How can an antibody grip a surface that mixes exposed backbone, hydrophobic side chains and charges of both signs? This site, on a cytoplasmic protein from unclassified Gammaproteobacteria, spreads that mixture across strands, loops and a helix.

Target: MTEKELPEINMEEDNLYEQTTYTDRKMGSILKLIPINKDGSRDDSRKIIFIGQTQLLTPAGALPINFQMPENSLESSVDQFGEYASKALEEAMKKLEDMRKESESSIIVPNAGDGQPRN

Starting antibody Fv: VH: QVQLVQSGGEVKKPGASVKVSCKASGYISINSLYSWVRQAPGQGLEWMGWIIIQIRRTKYAQKVQGRVSMTIDTHTSTANMELRSLRSDDTAVYYCAKREGGDFGDDDGEEKLVWGQGTTVTVSS VL: DVVMTQSPLSLPVTLGQPASISCRSSQSLLYSGGFQVLSWFQQRPGQSPRRLIYKESIRASGVPDRFSGSGSGTDFTLKISRVEAEDVGVYYCMQTLNLSQTFGGGTKVEIK

A model of the two together, with the target as the first chain:
Amino acid sequence: MTEKELPEINMEEDNLYEQTTYTDRKMGSILKLIPINKDGSRDDSRKIIFIGQTQLLTPAGALPINFQMPENSLESSVDQFGEYASKALEEAMKKLEDMRKESESSIIVPNAGDGQPRN
Amino acid sequence: QVQLVQSGGEVKKPGASVKVSCKASGYISINSLYSWVRQAPGQGLEWMGWIIIQIRRTKYAQKVQGRVSMTIDTHTSTANMELRSLRSDDTAVYYCAKREGGDFGDDDGEEKLVWGQGTTVTVSS
Amino acid sequence: DVVMTQSPLSLPVTLGQPASISCRSSQSLLYSGGFQVLSWFQQRPGQSPRRLIYKESIRASGVPDRFSGSGSGTDFTLKISRVEAEDVGVYYCMQTLNLSQTFGGGTKVEIK
Repeated sequence: MTEKELPEINMEEDNLYEQTTYTDRKMGSILKLIPINKDGSRDDSRKIIFIGQTQLLTPAGALPINFQMPENSLESSVDQFGEYASKALEEAMKKLEDMRKESESSIIVPNAGDGQPRN
Repeated sequence: QVQLVQSGGEVKKPGASVKVSCKASGYISINSLYSWVRQAPGQGLEWMGWIIIQIRRTKYAQKVQGRVSMTIDTHTSTANMELRSLRSDDTAVYYCAKREGGDFGDDDGEEKLVWGQGTTVTVSS
Repeated sequence: DVVMTQSPLSLPVTLGQPASISCRSSQSLLYSGGFQVLSWFQQRPGQSPRRLIYKESIRASGVPDRFSGSGSGTDFTLKISRVEAEDVGVYYCMQTLNLSQTFGGGTKVEIK
């Protein structure tokens, strides 16, 4: 029986992406994640991912919102950005309202949308 | 810059309704939030509610819940607050305030905040 | 709901001297991302409110640097380093933690 080891901070080398950011500098951004191997070469066994980014102005301030788009090109992601953003904004607001029902705590950590990074 | 011009003062009887409008100069950014705040004579500021334009979601203060409606008309750049079943303790100056977030990715990120001039509503029998 | 309590209710001050206004909340105002959801407003006689400070310590554009905000958790302070005649008015703190917006009762600043 081996001793339990503490977690280490290592990159998951089988989950590497090259990331490109496209922005209109007004409404949001689209992240294009191209799968790569550790040596930087393209990993054709994994699909390209498009992630939209926007923000919701709330009374507490701007809340960053991320949402994955099941599109296969930048052009279609730009065309569909508004639809997916609207859905993500509605879901984020619903989560904030549901957290308030717990009637607890000075600290509220909204989890807005699919895989939003925490600040 | 954007200015908010509110509708004129009104005198109402108990049980009536009042609609206060708040017109923005120029375009309304969808990245905006309107708050409504009132102030009874000689009293402090009291929040009544807000509307988030991006998703047209509202929240109202408990004291006025059920009697108030807040809407936005993007064609006329006008926010509206309607208060129904008026009582004498609804006599106040009613303010709209618009908060507008910065452009996405703008690290200077100061949210702009603009107040209307106020609308006096008097409820008397 | 979050209760905001200001003190003092009335603050007579001498021109050129510092002034300090206290605000306490019934809950911590720390929000996601590590900032405090507390703003300070000034209302001069006969005027609409004006935001002085937001996120506890960030001065709004056009606000003189003699105004500063500090504090954390439940205890917050607005300071005026050197009071001027145009600083007469009522000052309010406000919280936005639970998506509600709650004002304190106000502090009336007067020149004595």

Every structure and binding outcome here is computed, not measured. H: and L: mark the antibody's heavy and light chains, each numbered sequentially, and unprefixed residues belong to the target. Each design modifies the best so far, called the reference.

## Design 1

Problem: H:serine 32 to tyrosine, H:phenylalanine 104 to serine and L:leucine 30 to alanine come together. H:Ser32 grazes Leu57, L:Leu30 lacks steady contact, and H:Phe104 covers Lys26–Gly28 and Gln53–Gln55. Classify predicted binding as increased, decreased or unchanged.

Solution: Decreased. H:Ser104 only brushes Arg25, and its loop loses bonds to Lys26 and Gln55. The other positions behave as before, so the missing ring is the likeliest cause.

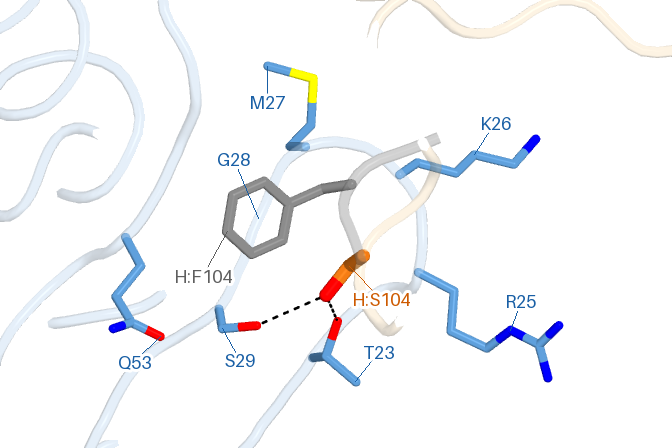
H:phenylalanine 104 to serine, old side chain gray and new orange, with target residues including Arg25, Lys26 and Gln53 in blue. In every panel, a dashed line is a polar contact in that particular model; some don't hold up in repeat predictions, and the text doesn't count them.

## Design 2

Problem: H:Asp103 forms a salt bridge with Lys26, L:Tyr31 touches Ala60, and L:Leu99 meets Pro59 and Leu96. After H:aspartate 103 to proline, L:tyrosine 31 to phenylalanine and L:leucine 99 to glycine, is the antibody predicted to attach better?

Solution: No, less well. L:Phe31 keeps Ala60, but the salt bridge disappears and L:Gly99 scarcely reaches Pro59. Either loss could contribute.

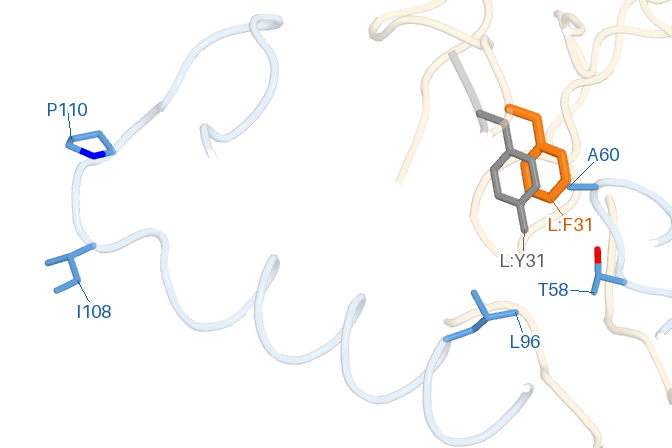
L:tyrosine 31 to phenylalanine, near Thr58 and Ala60.

## Design 3

Problem: L:Ser100 has no steady target contact. Does L:serine 100 to leucine weaken predicted binding?

Solution: No, it is essentially unchanged. L:Leu100 and L:Asn98 now touch Arg100, perhaps offset by L:Asp1 approaching like-charged Glu104 and H:Glu111 leaving Leu57.

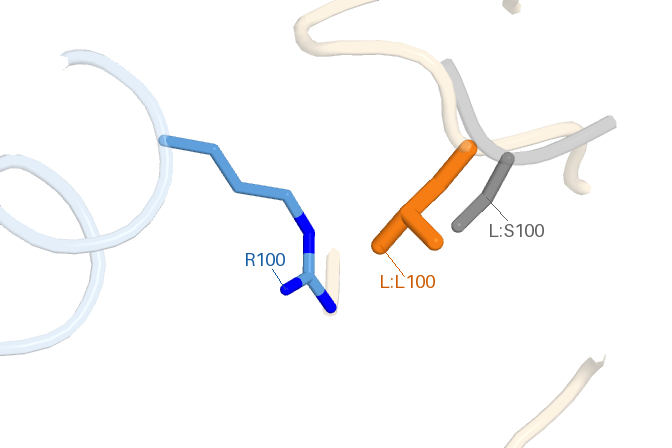
L:serine 100 to leucine, beside Arg100.

## Design 4

Problem: H:Ile52 rests against Met93. Say what H:isoleucine 52 to tryptophan does to the modelled interaction.

Solution: It loosens it greatly. Tryptophan contacts Leu56–Pro59 and hydrogen-bonds to Leu57's backbone, but leaves Met93, while H:Leu33 loses Leu57 and Thr58. The bulky ring probably crowds its neighbour.

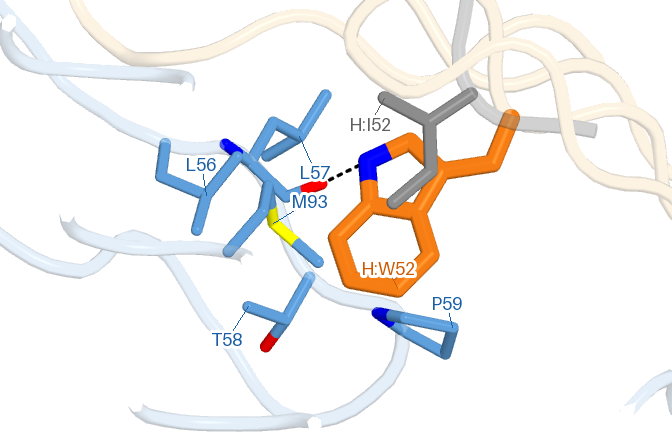
H:isoleucine 52 to tryptophan, with Leu56–Pro59 and Met93.

## Design 5

Problem: L:Leu99 contacts Pro59 and Leu96. Is predicted binding preserved, improved or reduced following L:leucine 99 to isoleucine?

Solution: Reduced. Isoleucine meets Met93 and Glu97 instead, and H:Glu111 loses Leu57. Branching nearer the backbone may fit this position poorly.

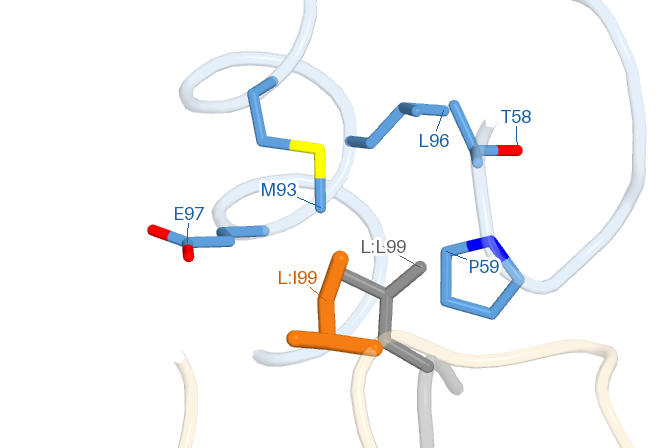
L:leucine 99 to isoleucine, among Pro59, Met93, Leu96 and Glu97.

## Design 6

Problem: L:Thr96 touches Pro59 and hydrogen-bonds to its backbone. Classify predicted binding after L:threonine 96 to serine as increased, decreased or unchanged.

Solution: Roughly unchanged. Serine keeps both interactions, suggesting that threonine's methyl group is dispensable.

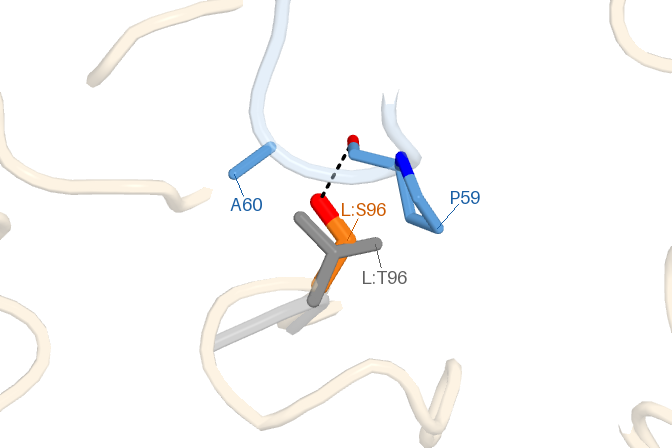
L:threonine 96 to serine, beside Pro59 and Ala60.

## Design 7

Problem: H:Arg99 lies against Pro59 and hydrogen-bonds to the Thr58 and Pro59 backbone. After H:arginine 99 to tryptophan, is the antibody predicted to attach better?

Solution: No, about as before. Tryptophan merely grazes Leu57, while L:Leu97's backbone gains a hydrogen bond to Arg100. Either this compensates or arginine's bonds contribute little.

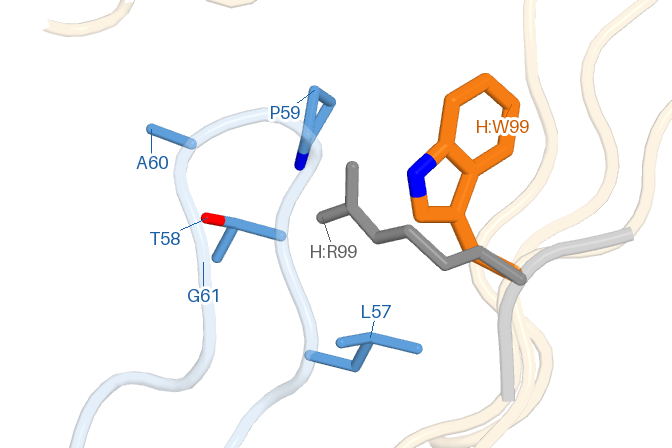
H:arginine 99 to tryptophan, along Leu57–Gly61.

## Design 8

Problem: H:Asn31 hardly reaches Gln55 and Leu57. Does H:asparagine 31 to arginine make a weaker predicted binder?

Solution: No, a stronger one, which replaces the starting antibody as the reference. Arginine lies against Gln55 and hydrogen-bonds to Lys26's backbone. Its longer reach apparently outweighs a lost bond between H:Gly102 and Gln55.

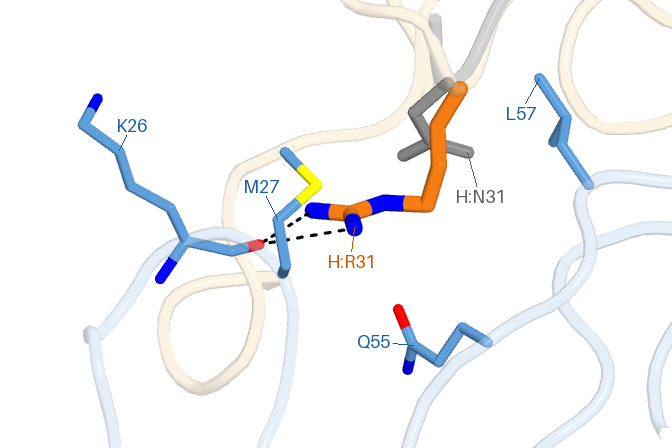
H:asparagine 31 to arginine, with Lys26, Gln55 and Leu57.

## Design 9

Problem: H:Arg99 and L:Thr96 hydrogen-bond to the backbone around Pro59, while H:Asp107 lacks steady contact. Say what H:arginine 99 to isoleucine, H:aspartate 107 to glutamate and L:threonine 96 to serine do to the modelled interaction.

Solution: They loosen it. H:Ile99 trades hydrogen bonds for contact with Leu57, L:Ser96 keeps Pro59, and H:Glu107 stays unengaged. Tryptophan shed arginine's bonds without penalty, so the contacts leave the cause unclear.

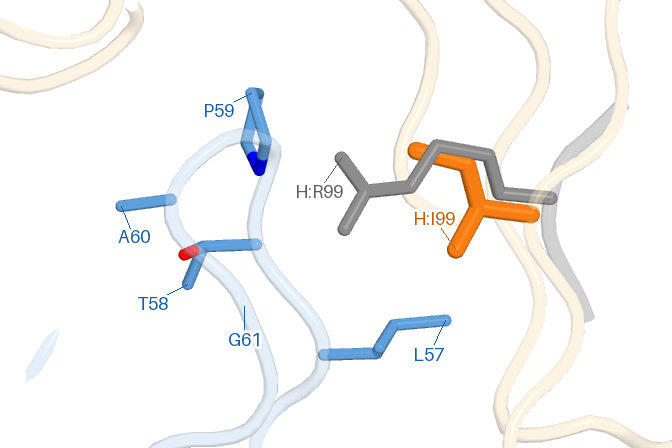
H:arginine 99 to isoleucine, along Leu57–Gly61.

## Design 10

Problem: H:Ile55 sits among Leu56, Leu89, Glu90 and Met93. Is predicted binding preserved, improved or reduced following H:isoleucine 55 to phenylalanine?

Solution: Greatly reduced. The ring retains only Leu56 and Leu89, and H:Gln54 loses its hydrogen bonds to the Gln55 and Leu57 backbone. Extra bulk plausibly dislodges this antibody loop.

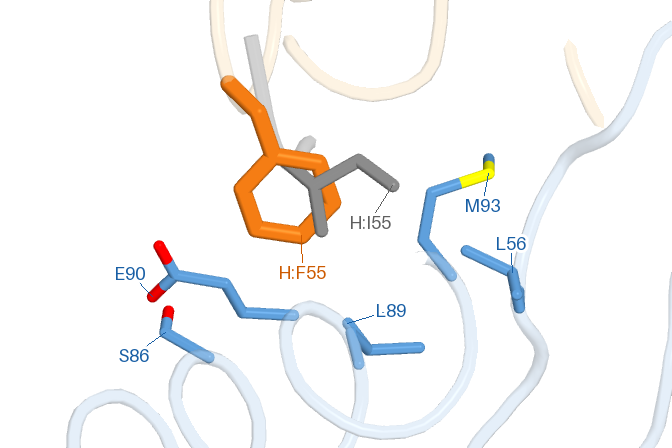
H:isoleucine 55 to phenylalanine, among Leu56, Leu89, Glu90 and Met93.

## Design 11

Problem: H:leucine 33 to phenylalanine, H:aspartate 103 to glycine and L:leucine 99 to isoleucine come together. The old residues contact, respectively, Leu57–Pro59, Lys26, and Pro59 plus the helix. Classify predicted binding as increased, decreased or unchanged.

Solution: Sharply decreased. H:Phe33 keeps its partners, but the Lys26 salt bridge vanishes and L:Ile99 lacks leucine's contacts with Glu97 and Arg100. That isoleucine already hurt alone, though the other substitutions may add to the damage.

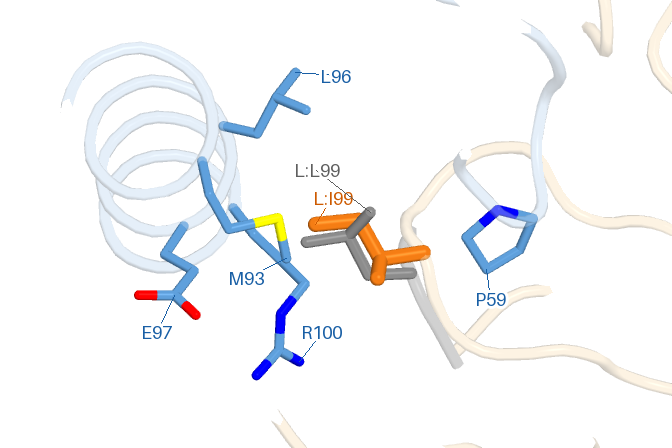
L:leucine 99 to isoleucine, with Pro59, Met93, Glu97 and Arg100.

## Design 12

Problem: H:Leu33 lies along Leu57–Pro59. After H:leucine 33 to isoleucine, is the antibody predicted to attach better?

Solution: No, about as before. The antibody shifts on the target, but isoleucine keeps the same partners, so either isomer seems to serve.

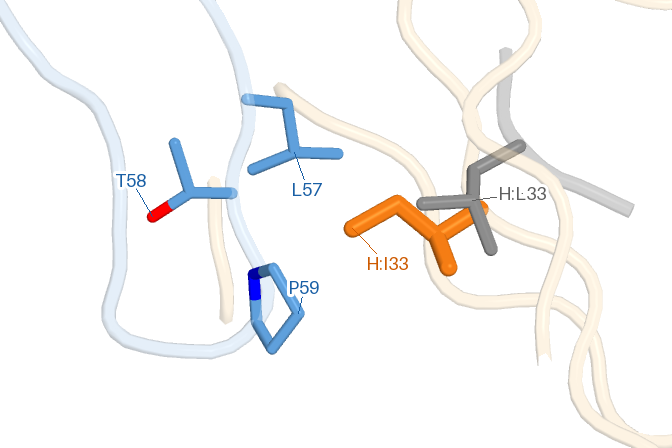
H:leucine 33 to isoleucine, against Leu57–Pro59.

## Design 13

Problem: H:Leu33 contacts Leu57–Pro59, H:Gly101 skims Leu57, and H:Phe104 covers Lys26–Gly28 and Gln53–Gln55. Do H:leucine 33 to isoleucine, H:glycine 101 to phenylalanine and H:phenylalanine 104 to tyrosine make a weaker predicted binder?

Solution: No, a stronger one, which becomes the reference. H:Phe101 covers Leu57 and Gly61, H:Ile33 gives up Leu57, and H:Tyr104 preserves the old ring's contacts. H:Arg31 now hydrogen-bonds to Gln55 instead of Lys26. Burying hydrophobic Leu57 may explain the gain, though this design isolates no substitution.

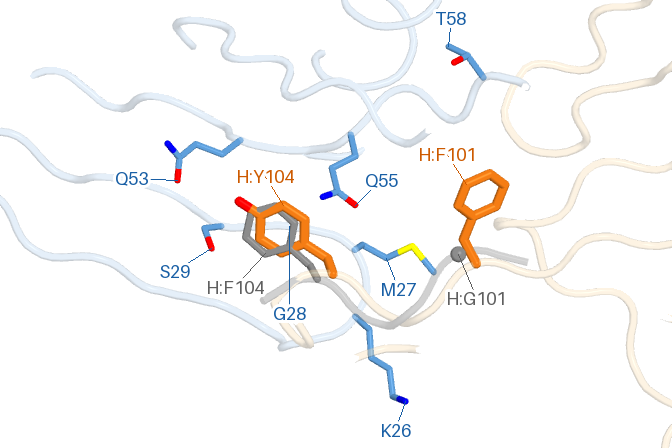
H:phenylalanine 104 to tyrosine and H:glycine 101 to phenylalanine, with Lys26–Ser29, Gln55 and Thr58.

## Design 14

Problem: H:Arg99 hydrogen-bonds to Pro59, H:Asp103 pairs with Lys26, and L:Asn98 brushes Pro59. Say what H:arginine 99 to lysine, H:aspartate 103 to tyrosine and L:asparagine 98 to histidine do to the modelled interaction.

Solution: Nothing notable; it holds. H:Lys99 keeps the hydrogen bond, and L:His98 grazes Arg100 and Ser103. H:Tyr103 still rests against Lys26, unlike proline or glycine, suggesting that packing can suffice without the salt bridge.

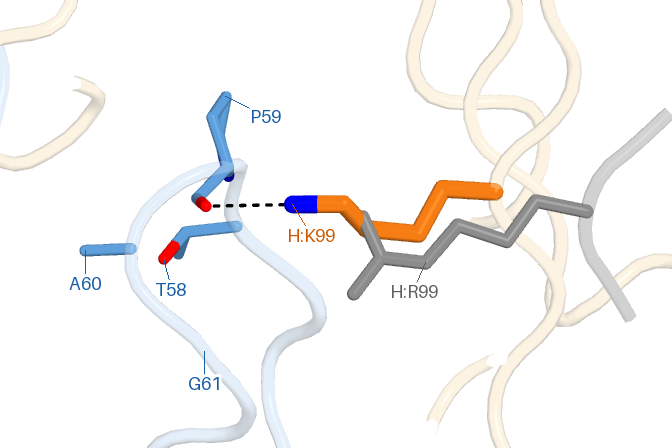
H:arginine 99 to lysine, along Thr58–Gly61.

## Design 15

Problem: H:Tyr104 spans Lys26–Gly28 and Gln53–Gln55. Is predicted binding preserved, improved or reduced following H:tyrosine 104 to phenylalanine?

Solution: Preserved, and the reference keeps tyrosine. Phenylalanine retains these contacts and adds Ser29, so the hydroxyl seems unnecessary. With H:Ile33 also neutral alone, H:Phe101 is the likeliest source of the earlier gain.

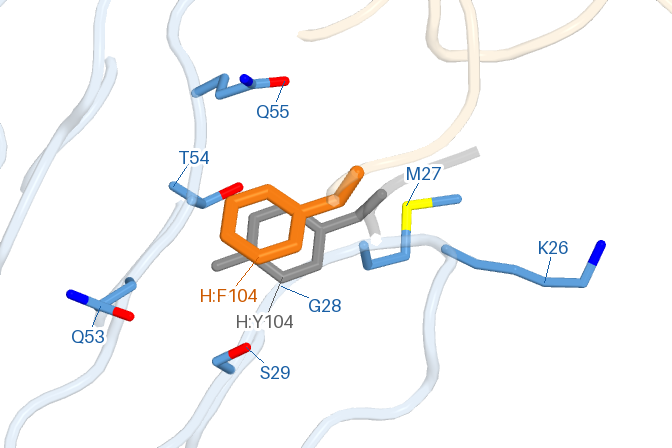
H:tyrosine 104 to phenylalanine, with Lys26–Ser29 and Gln53–Gln55.

## What the predictions favor

Design 13 is best overall, with far better predicted binding than the start. It carries H:Arg31, H:Ile33, H:Phe101 and H:Tyr104.

Final antibody: VH: QVQLVQSGGEVKKPGASVKVSCKASGYISIRSIYSWVRQAPGQGLEWMGWIIIQIRRTKYAQKVQGRVSMTIDTHTSTANMELRSLRSDDTAVYYCAKREFGDYGDDDGEEKLVWGQGTTVTVSS VL: DVVMTQSPLSLPVTLGQPASISCRSSQSLLYSGGFQVLSWFQQRPGQSPRRLIYKESIRASGVPDRFSGSGSGTDFTLKISRVEAEDVGVYYCMQTLNLSQTFGGGTKVEIK

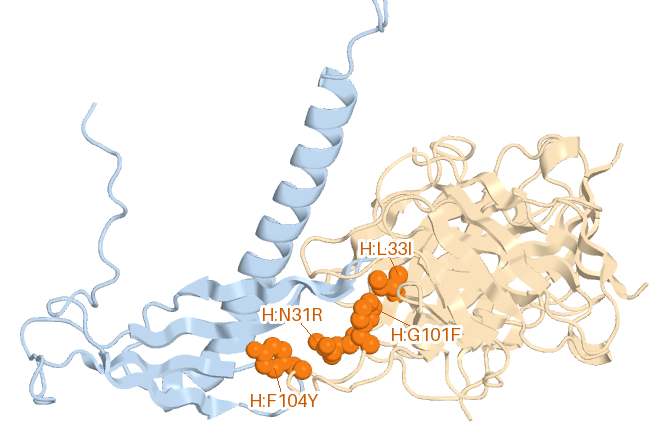
The final complex, target pale blue and antibody pale orange, with side chains that differ from the start as orange spheres.

The predictions favor an aromatic ring at H:104 across Lys26–Gly28 and Gln53–Gln55, a long hydrogen-bond donor at H:31, and probably a ring at H:101 over Leu57. Around Pro59 and the helix, they favor closely fitted aliphatic residues: isoleucine at H:52 and H:55, leucine at L:99, and either at H:33. The best design also retains H:Gln54's bonds to the target backbone and H:Arg57's salt bridges with Glu90 and Glu97, though neither position is varied.

Serine or threonine serves at L:96, H:99 tolerates some variety, and H:103 appears to need a side chain that reaches Lys26. The predictions disfavor bulky rings at H:52 or H:55, isoleucine at L:99 and, less certainly, very small residues at H:103, H:104 or L:99.